Client: The target is UPF0235 protein THEYE_A0407, with the sequence: MEIPLSKDKDGYLLKVLVKTGAKITGIGGIEGNTLKLRLAAQPHDGLANKELIEMLSEILNIPKSRIEIIKGKTSKHKIIKLKGELV

My starting nanobody, numbered sequentially, is: QVQLQESGGGLVQAGGSLRLSCAVSGSGLTLKGGGWYRQAPGKQREFVASIKSDGSTRYRDSVKGRFTISRDNAKNTVYLQMNSLKPEDTAVYYCNALLWSRDEPGLVFLYWGQGTQVTVSS

In silico complex, binder last:
């Protein structure tokens, strides 16, 4: 499993493309430098965004508190800040 | 394409030792750091050890003094030497690696291996 990242001041940036209303939550692959994700939640910002953070926390094995949607909270195209070290 | 291959797992008696290897293959990438994690059935994956590009290491408290993480830059390989093994160390061990792209400065990849089983019998 491969996750494309950009180094940022205090961590990393991750571009995601989110598809909501999926039958099974999971990783949909990589396109360019963007990680494609499928979420089971309905396309309401609060529900889908909570599921996204939970999924990323599991995939990256970091606490949810280190994961922030910094751009695109209401868009399927999002930029995620991952605070701190990943290894 | 990049591949992470874990090896060195198996069945061992309590008090024994195993050495895990995580070999990274692929051109155009440089290993910046690596780590080992483990997951027992029905439990969350937990941190075991990590090593950064500057050689600094971190360990889960329960393995300090028993496990040693190291790396061989020439082979792009990360190792976990596990000594004084206990039944509670039984788990699938996963490596991860943070790789820097030489072709696109600032682009980094986080890779996870597929895991290797470690079973410690009493």

Consultant: Every structure and verdict here comes from computation, not from measurement.

Client: What happens with Gly33 to Pro in the nanobody's CDR1 and Phe109 to Asp in CDR3?

Consultant: Neither original residue has known partners, because the starting design cannot be placed reliably on the target. The pair is expected to hurt. The mutant's placement is also uncertain, so contacts offer no explanation.

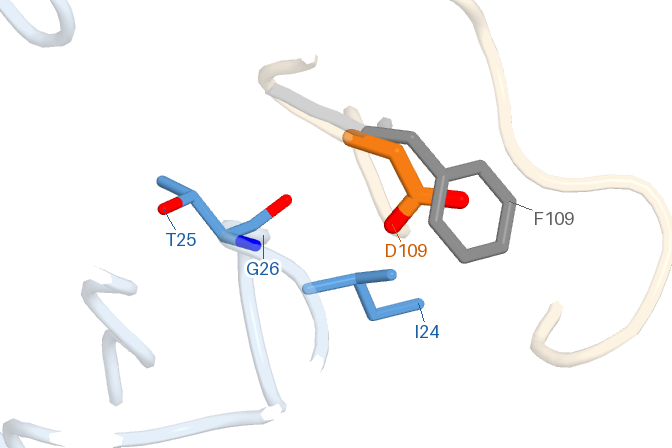
Phe109 to Asp near target Ile24, Thr25 and Gly26, with the old binder overlaid on the new pose and, as in every close-up, the old side chain gray, the new orange and target residues blue. In every panel, a dashed line is a polar contact in that particular model; only those that persist from model to model count as bonds in the text.

Client: What about Leu107 to Phe and Leu110 to Val in CDR3?

Consultant: Neither leucine has a dependable contact. This mutant is less likely to bind, by the model, and still lacks a convincing pose. The starting design remains the current lead.

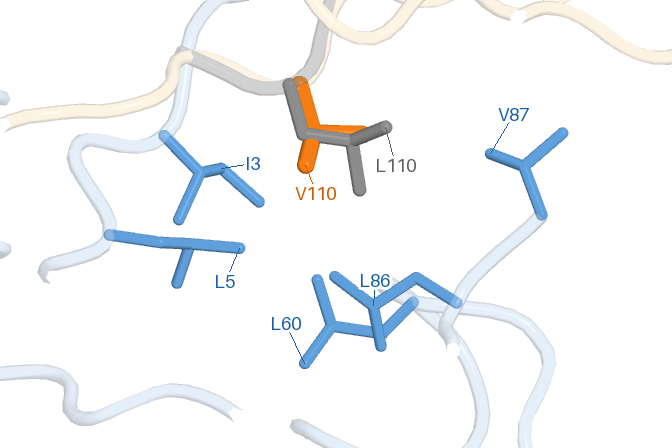
Leu110 to Val, with target Ile3, Leu5, Leu60, Leu86 and Val87.

Client: And Val108 to Ala with Phe109 to Thr?

Consultant: These CDR3 residues also have no established partners. The substitutions are predicted to be highly advantageous, making this the current lead. Ala108 hydrogen-bonds backbone to backbone with target Leu5 and rests against target Tyr12, while Thr109 meets target Glu2. Smaller side chains may let CDR3 lie alongside the target's N-terminal strand, though either substitution could be responsible.

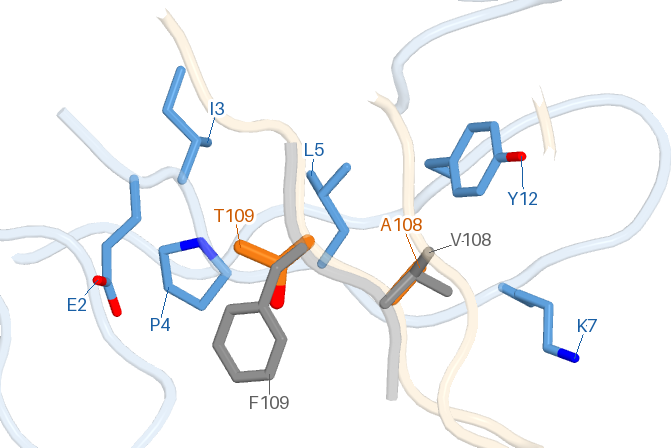
Val108 to Ala and Phe109 to Thr, with target Glu2, Leu5 and Tyr12.

Client: Suppose I combine Gly106 to Asn, Leu107 to Ile and Ala108 to Val.

Consultant: Gly106 pairs with the backbone of target Lys7, Leu107 grazes that strand, and Ala108 contacts target Leu5 and Tyr12. The combination is computed to be very unfavorable. Ile107 reaches target Ser6 and Asn33, and Val108 keeps alanine's contacts, but Asn106 lacks the backbone bond and binder Trp100 loses target Lys7 and Tyr12. Branched valine may crowd this end of the interface.

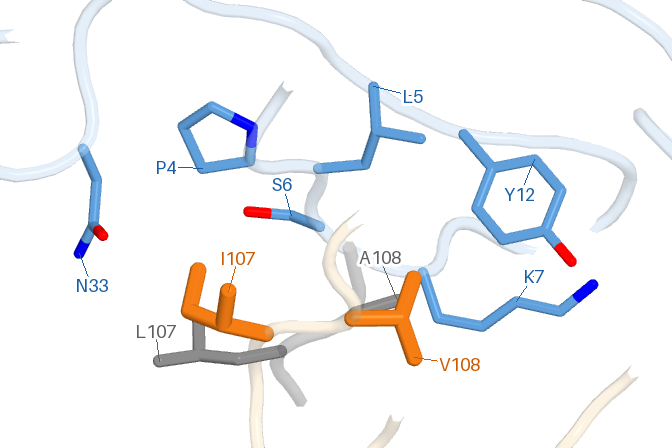
Ala108 to Val and Leu107 to Ile, with target Leu5, Ser6, Tyr12 and Asn33.

Client: How about Gly34 to Val, Gly106 to Asn and Tyr111 to His?

Consultant: Gly34 in CDR1 brushes target Val87, Gly106 bonds to target Lys7, and Tyr111 lies against target Glu2. This set is expected to help and becomes the current lead. All those contacts persist, and binder Arg45 gains a backbone hydrogen bond with target Asn61. The cause of the gain is unclear, but asparagine at 106 can evidently preserve the strand pairing.

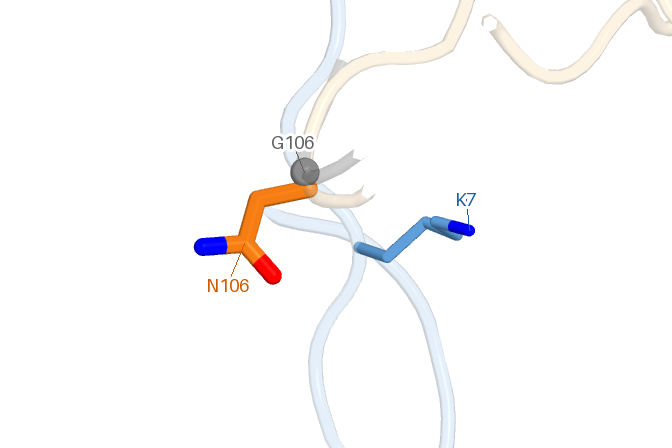
Gly106 to Asn, with target Lys7.

Client: What do Leu98 to Tyr and His111 to Tyr do?

Consultant: Leu98 in CDR3 nestles among target Tyr12, Leu86 and Val87, and His111 touches target Glu2. The prediction is strongly deleterious. Tyr111 keeps Glu2, but Tyr98 now contacts target Leu5 and Leu86 and hydrogen-bonds to the Leu60 backbone. The pose shifts, and binder Tyr37 and Arg45 lose target Asn61. Tyrosine is probably too large for leucine's hydrophobic niche.

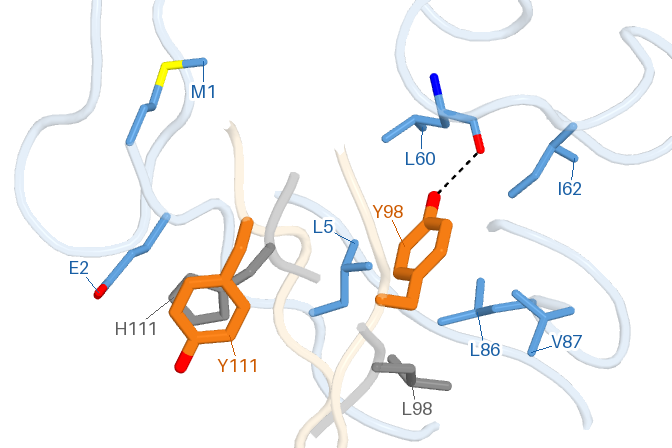
Leu98 to Tyr and His111 to Tyr, with target Glu2, Leu5, Leu60 and Leu86.

Client: And Leu107 to Ala with Ala108 to Tyr?

Consultant: Leu107 only skims the target strand, whereas Ala108 bonds to target Leu5 and sits against Tyr12. This mutant is far less likely to bind, by the model. Ala107 makes little contact. Tyr108 keeps the backbone bond and touches target Lys7 and Tyr12, while binder Trp100 loses both. The new ring may compete for the tryptophan's space.

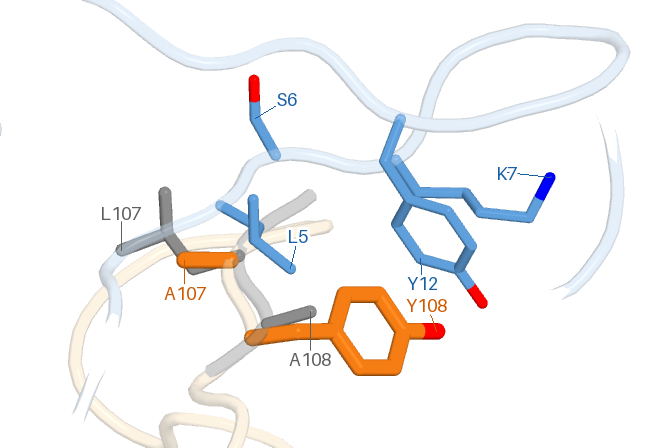
Ala108 to Tyr and Leu107 to Ala, with target Leu5, Lys7 and Tyr12.

Client: What if Gly33 to Ser accompanies Asn96 to Ser?

Consultant: Gly33 and Asn96, at the base of CDR3, both lightly touch target Val87. The pair is computed to be unfavorable. Ser96 stays marginal, while Ser33 leans on Val87 and hydrogen-bonds to its backbone. However, binder Arg45 loses its bond with target Asn61, and binder Trp112 leaves target Met1. The local gain may come at the expense of the overall fit.

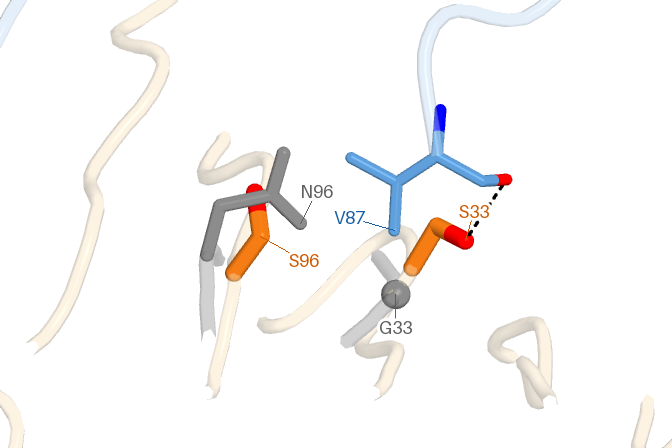
Gly33 to Ser and Asn96 to Ser, with target Val87.

Client: Consider Lys52 to Ala, Trp100 to Glu and Ala108 to Val.

Consultant: Lys52 in CDR2 grazes target Glu85 and Val87. Trp100 lies against target Lys7 and hydrogen-bonds to Tyr12, which Ala108 also touches. These substitutions are expected to hurt badly. Ala52 loses contact, and Glu100 forms a salt bridge with Lys7 but gives up Tyr12. Val108 presses on target Leu5, Lys7 and Tyr12, and binder Pro105 loses its backbone bond to Lys7. Crowding at 108 is again plausible, though not isolated.

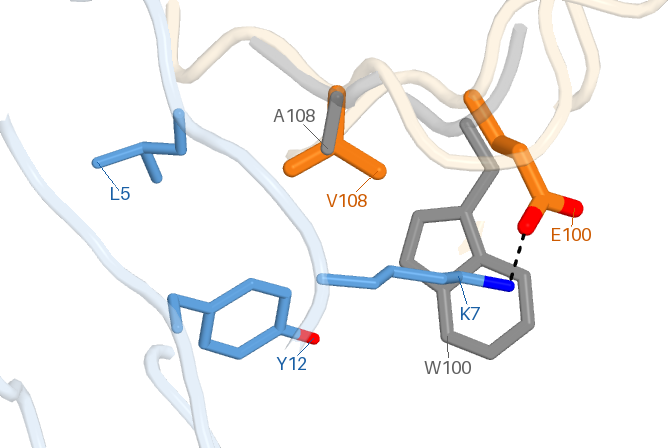
Ala108 to Val and Trp100 to Glu, with target Leu5, Lys7 and Tyr12.

Client: What about Gly33 to Glu, Trp100 to Pro and Pro105 to Lys?

Consultant: Gly33 brushes target Val87, Trp100 engages target Lys7 and Tyr12, and Pro105 makes a backbone bond to Lys7. This trio is predicted to be severely damaging. No reliable pose remains. Moving a rigid proline within CDR3 could distort the loop, although the charged residues may contribute.

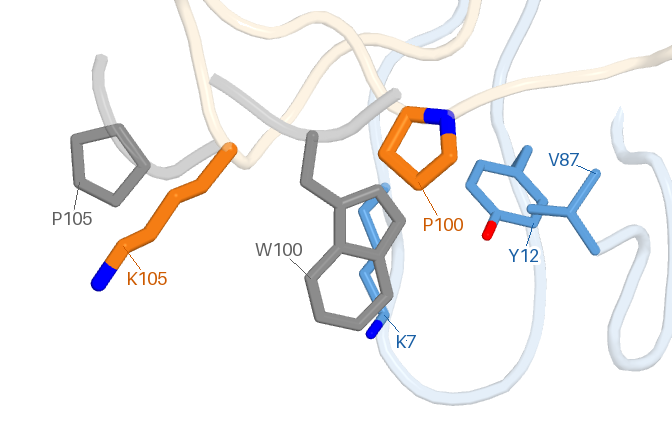
Trp100 to Pro and Pro105 to Lys, with target Lys7, Tyr12 and Val87.

Client: How do Gly33 to Ala, Arg58 to Lys and Leu107 to Phe fare?

Consultant: Gly33 and CDR2's Arg58 only skim target Val87, and Leu107 skims target Leu5 through Lys7. The mutant is more likely to bind, by the model, and becomes the current lead. Ala33 settles against Val87, Phe107 meets target Pro4, and Lys58 has no consistent partner. Binder Arg45 trades target Asn61 for bonds to the backbone of target Glu58 and Ile59. Added nonpolar contact may explain the gain, but the credit cannot be divided.

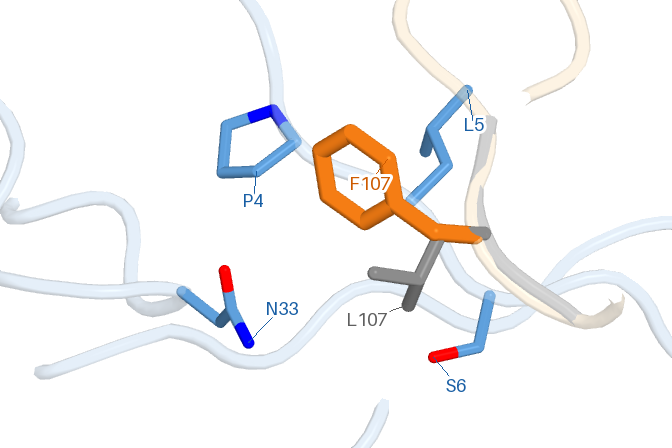
Leu107 to Phe, with target Pro4, Leu5, Ser6 and Asn33.

Client: And Trp100 to Asp, Asn106 to Gly and His111 to Tyr?

Consultant: Trp100 contacts target Lys7 and Tyr12, Asn106 pairs with the Lys7 backbone, and His111 touches target Glu2. The result is predicted to be neutral, so the current lead stays. Gly106 and Tyr111 preserve their predecessors' contacts. Asp100 exchanges the Tyr12 hydrogen bond for a salt bridge with Lys7, and binder Trp112 gains a bond to the backbone of target Ile59. Gains and losses may cancel, and tryptophan seems dispensable in this setting.

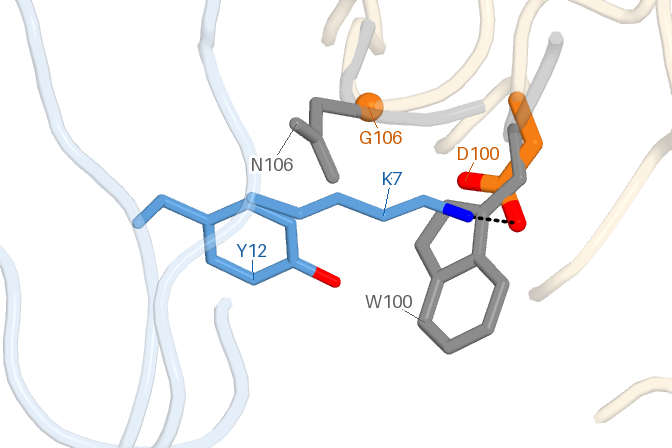
Asn106 to Gly and Trp100 to Asp, with target Lys7 and Tyr12.

Client: What about Leu29 to Phe with His111 to Tyr?

Consultant: Leu29 in CDR1 makes no regular contact, and His111 rests against target Glu2. The pair is predicted to be beneficial and is carried forward as the current lead. Phe29 stays off the target, and Tyr111 keeps Glu2. Elsewhere, binder Asn96, Thr109 and Trp112 gain contacts with target Val87, Glu2 and Ile59, respectively. The effect may be indirect, since the substituted positions gain no partners.

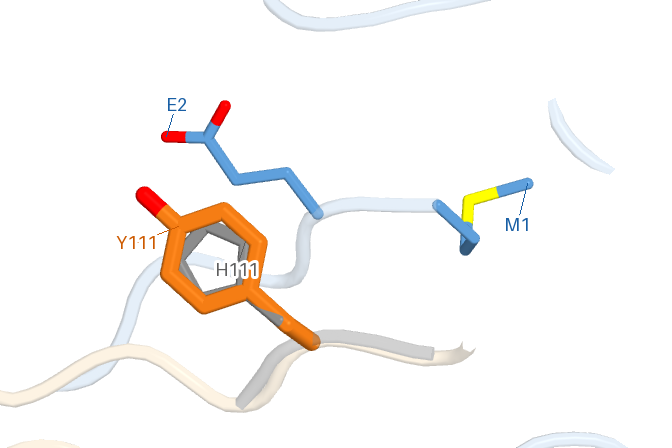
His111 to Tyr, with target Met1 and Glu2.

Client: Suppose I try Asn96 to Gly, Thr109 to Tyr and Leu110 to Tyr.

Consultant: Asn96 touches target Val87 and Thr109 target Glu2, while Leu110 meets target Ile3 through both side chain and backbone. The outcome is computed to be strongly unfavorable. Gly96 loses contact, and Tyr109 adds target Pro4. Tyr110 keeps the backbone bond but now lies against target Leu60 and Val87. Binder Arg45 loses its bonds to the target helix, and binder Trp112 leaves target Met1, suggesting that the larger rings disturb the fit.

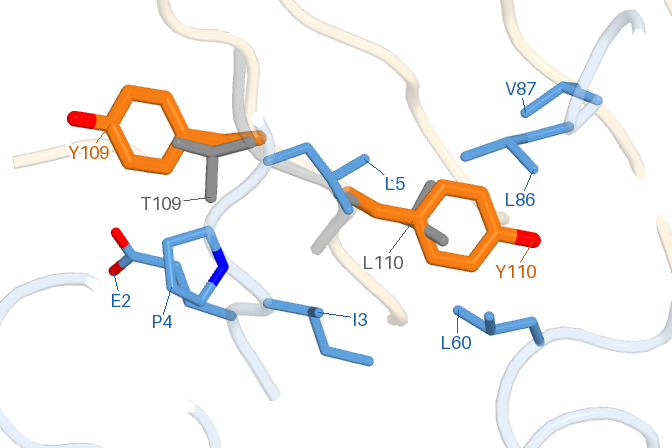
Leu110 to Tyr and Thr109 to Tyr, with target Glu2, Ile3, Pro4, Leu60 and Val87.

Client: What of Gly35 to Ile, Lys52 to Tyr and Ala108 to Phe?

Consultant: Gly35 in CDR1 grazes target Val87, Lys52 now forms a salt bridge with target Glu85, and Ala108 contacts target Leu5 and Tyr12. The substitutions are expected to hurt greatly. The model can no longer place the binder with confidence. Bulk at 35 or 108, or the missing charge at 52, could each be responsible.

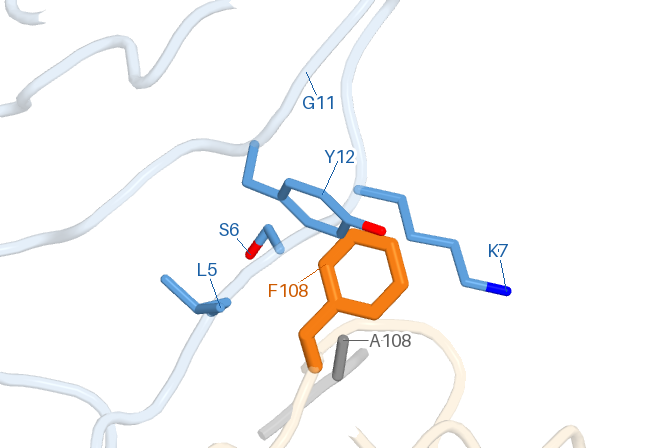
Ala108 to Phe, with the mutant overlaid on the earlier design's pose beside target Leu5, Lys7 and Tyr12.

Client: And Lys58 to Gln with Phe107 to Leu?

Consultant: In the current lead, Lys58 forms a salt bridge with target Glu85, and Phe107 only brushes target Leu5 through Lys7 and Asn33. The pair is predicted to be tolerated, without gain, and is not carried forward. Gln58 loses the bridge, while Leu107 keeps the same light touch. Neither the bridge nor the ring appears essential.

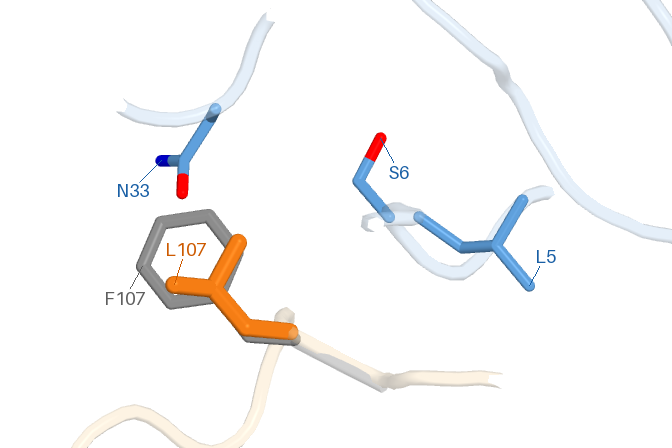
Phe107 to Leu, with target Leu5, Ser6 and Asn33.

Client: How about Gly35 to Ser, Leu98 to Asp and Tyr111 to Phe?

Consultant: Gly35 skims target Val87, Leu98 sits against target Tyr12, and Tyr111 against target Glu2. The prediction is highly deleterious, and no trustworthy pose emerges. Burying aspartate's charge in a hydrophobic niche is a likely cause, though the other substitutions may matter.

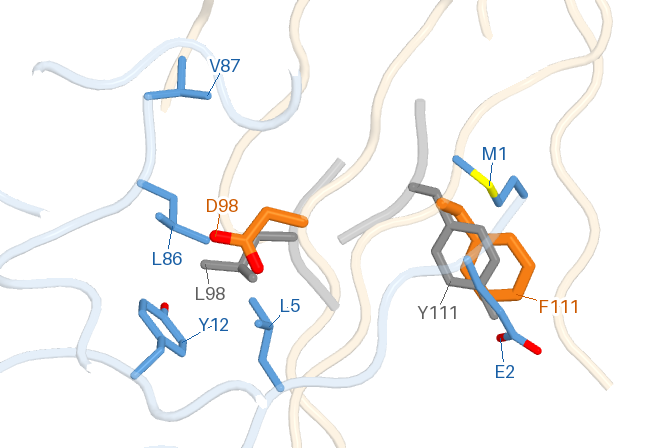
Leu98 to Asp and Tyr111 to Phe, with target Glu2, Leu5, Tyr12, Leu86 and Val87.

Client: Which design comes out best overall?

Consultant: The one obtained with Leu29 to Phe and His111 to Tyr. It has a confidently modelled interface and is far more likely to bind, by the model, than the starting design. Its sequence is: QVQLQESGGGLVQAGGSLRLSCAVSGSGFTLKAVGWYRQAPGKQREFVASIKSDGSTKYRDSVKGRFTISRDNAKNTVYLQMNSLKPEDTAVYYCNALLWSRDEPNFATLYWGQGTQVTVSS

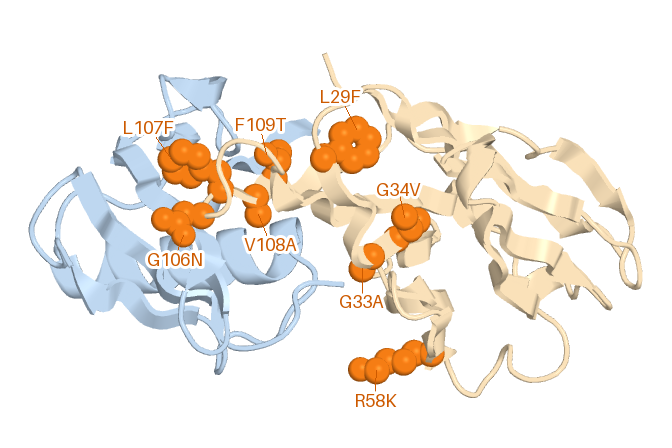
The final complex, with the target pale blue, the binder pale orange and side chains that differ from the start as orange spheres.

Client: So what does this target want from a binder?

Consultant: The predictions favor a binder that pairs with the target's N-terminal strand, with the backbones of binder residues 106, 108, 110 and 112 bonding to target Lys7, Leu5, Ile3 and Met1. They favor small side chains at 108 and 109, here alanine and threonine, and leucines at 98 and 110 against target Tyr12 and Ile3. Binder Trp100 bridges target Lys7 and Tyr12, although aspartate is tolerated in one combination.

Around that core, binder Ala33, Ser50 and Asn96 meet target Val87, and Lys52 complements target Glu85. Framework residues Tyr37, Arg45 and Trp112 engage the target's helix end and adjoining Asn61. Binder positions 58, 106 and 107 appear more forgiving.

The predictions argue against anything larger than alanine at 108, aromatic bulk at 98, 109 or 110, a charge at 98, proline at 100, and replacing Gly35. These warnings are inferences, because every mutant combines substitutions.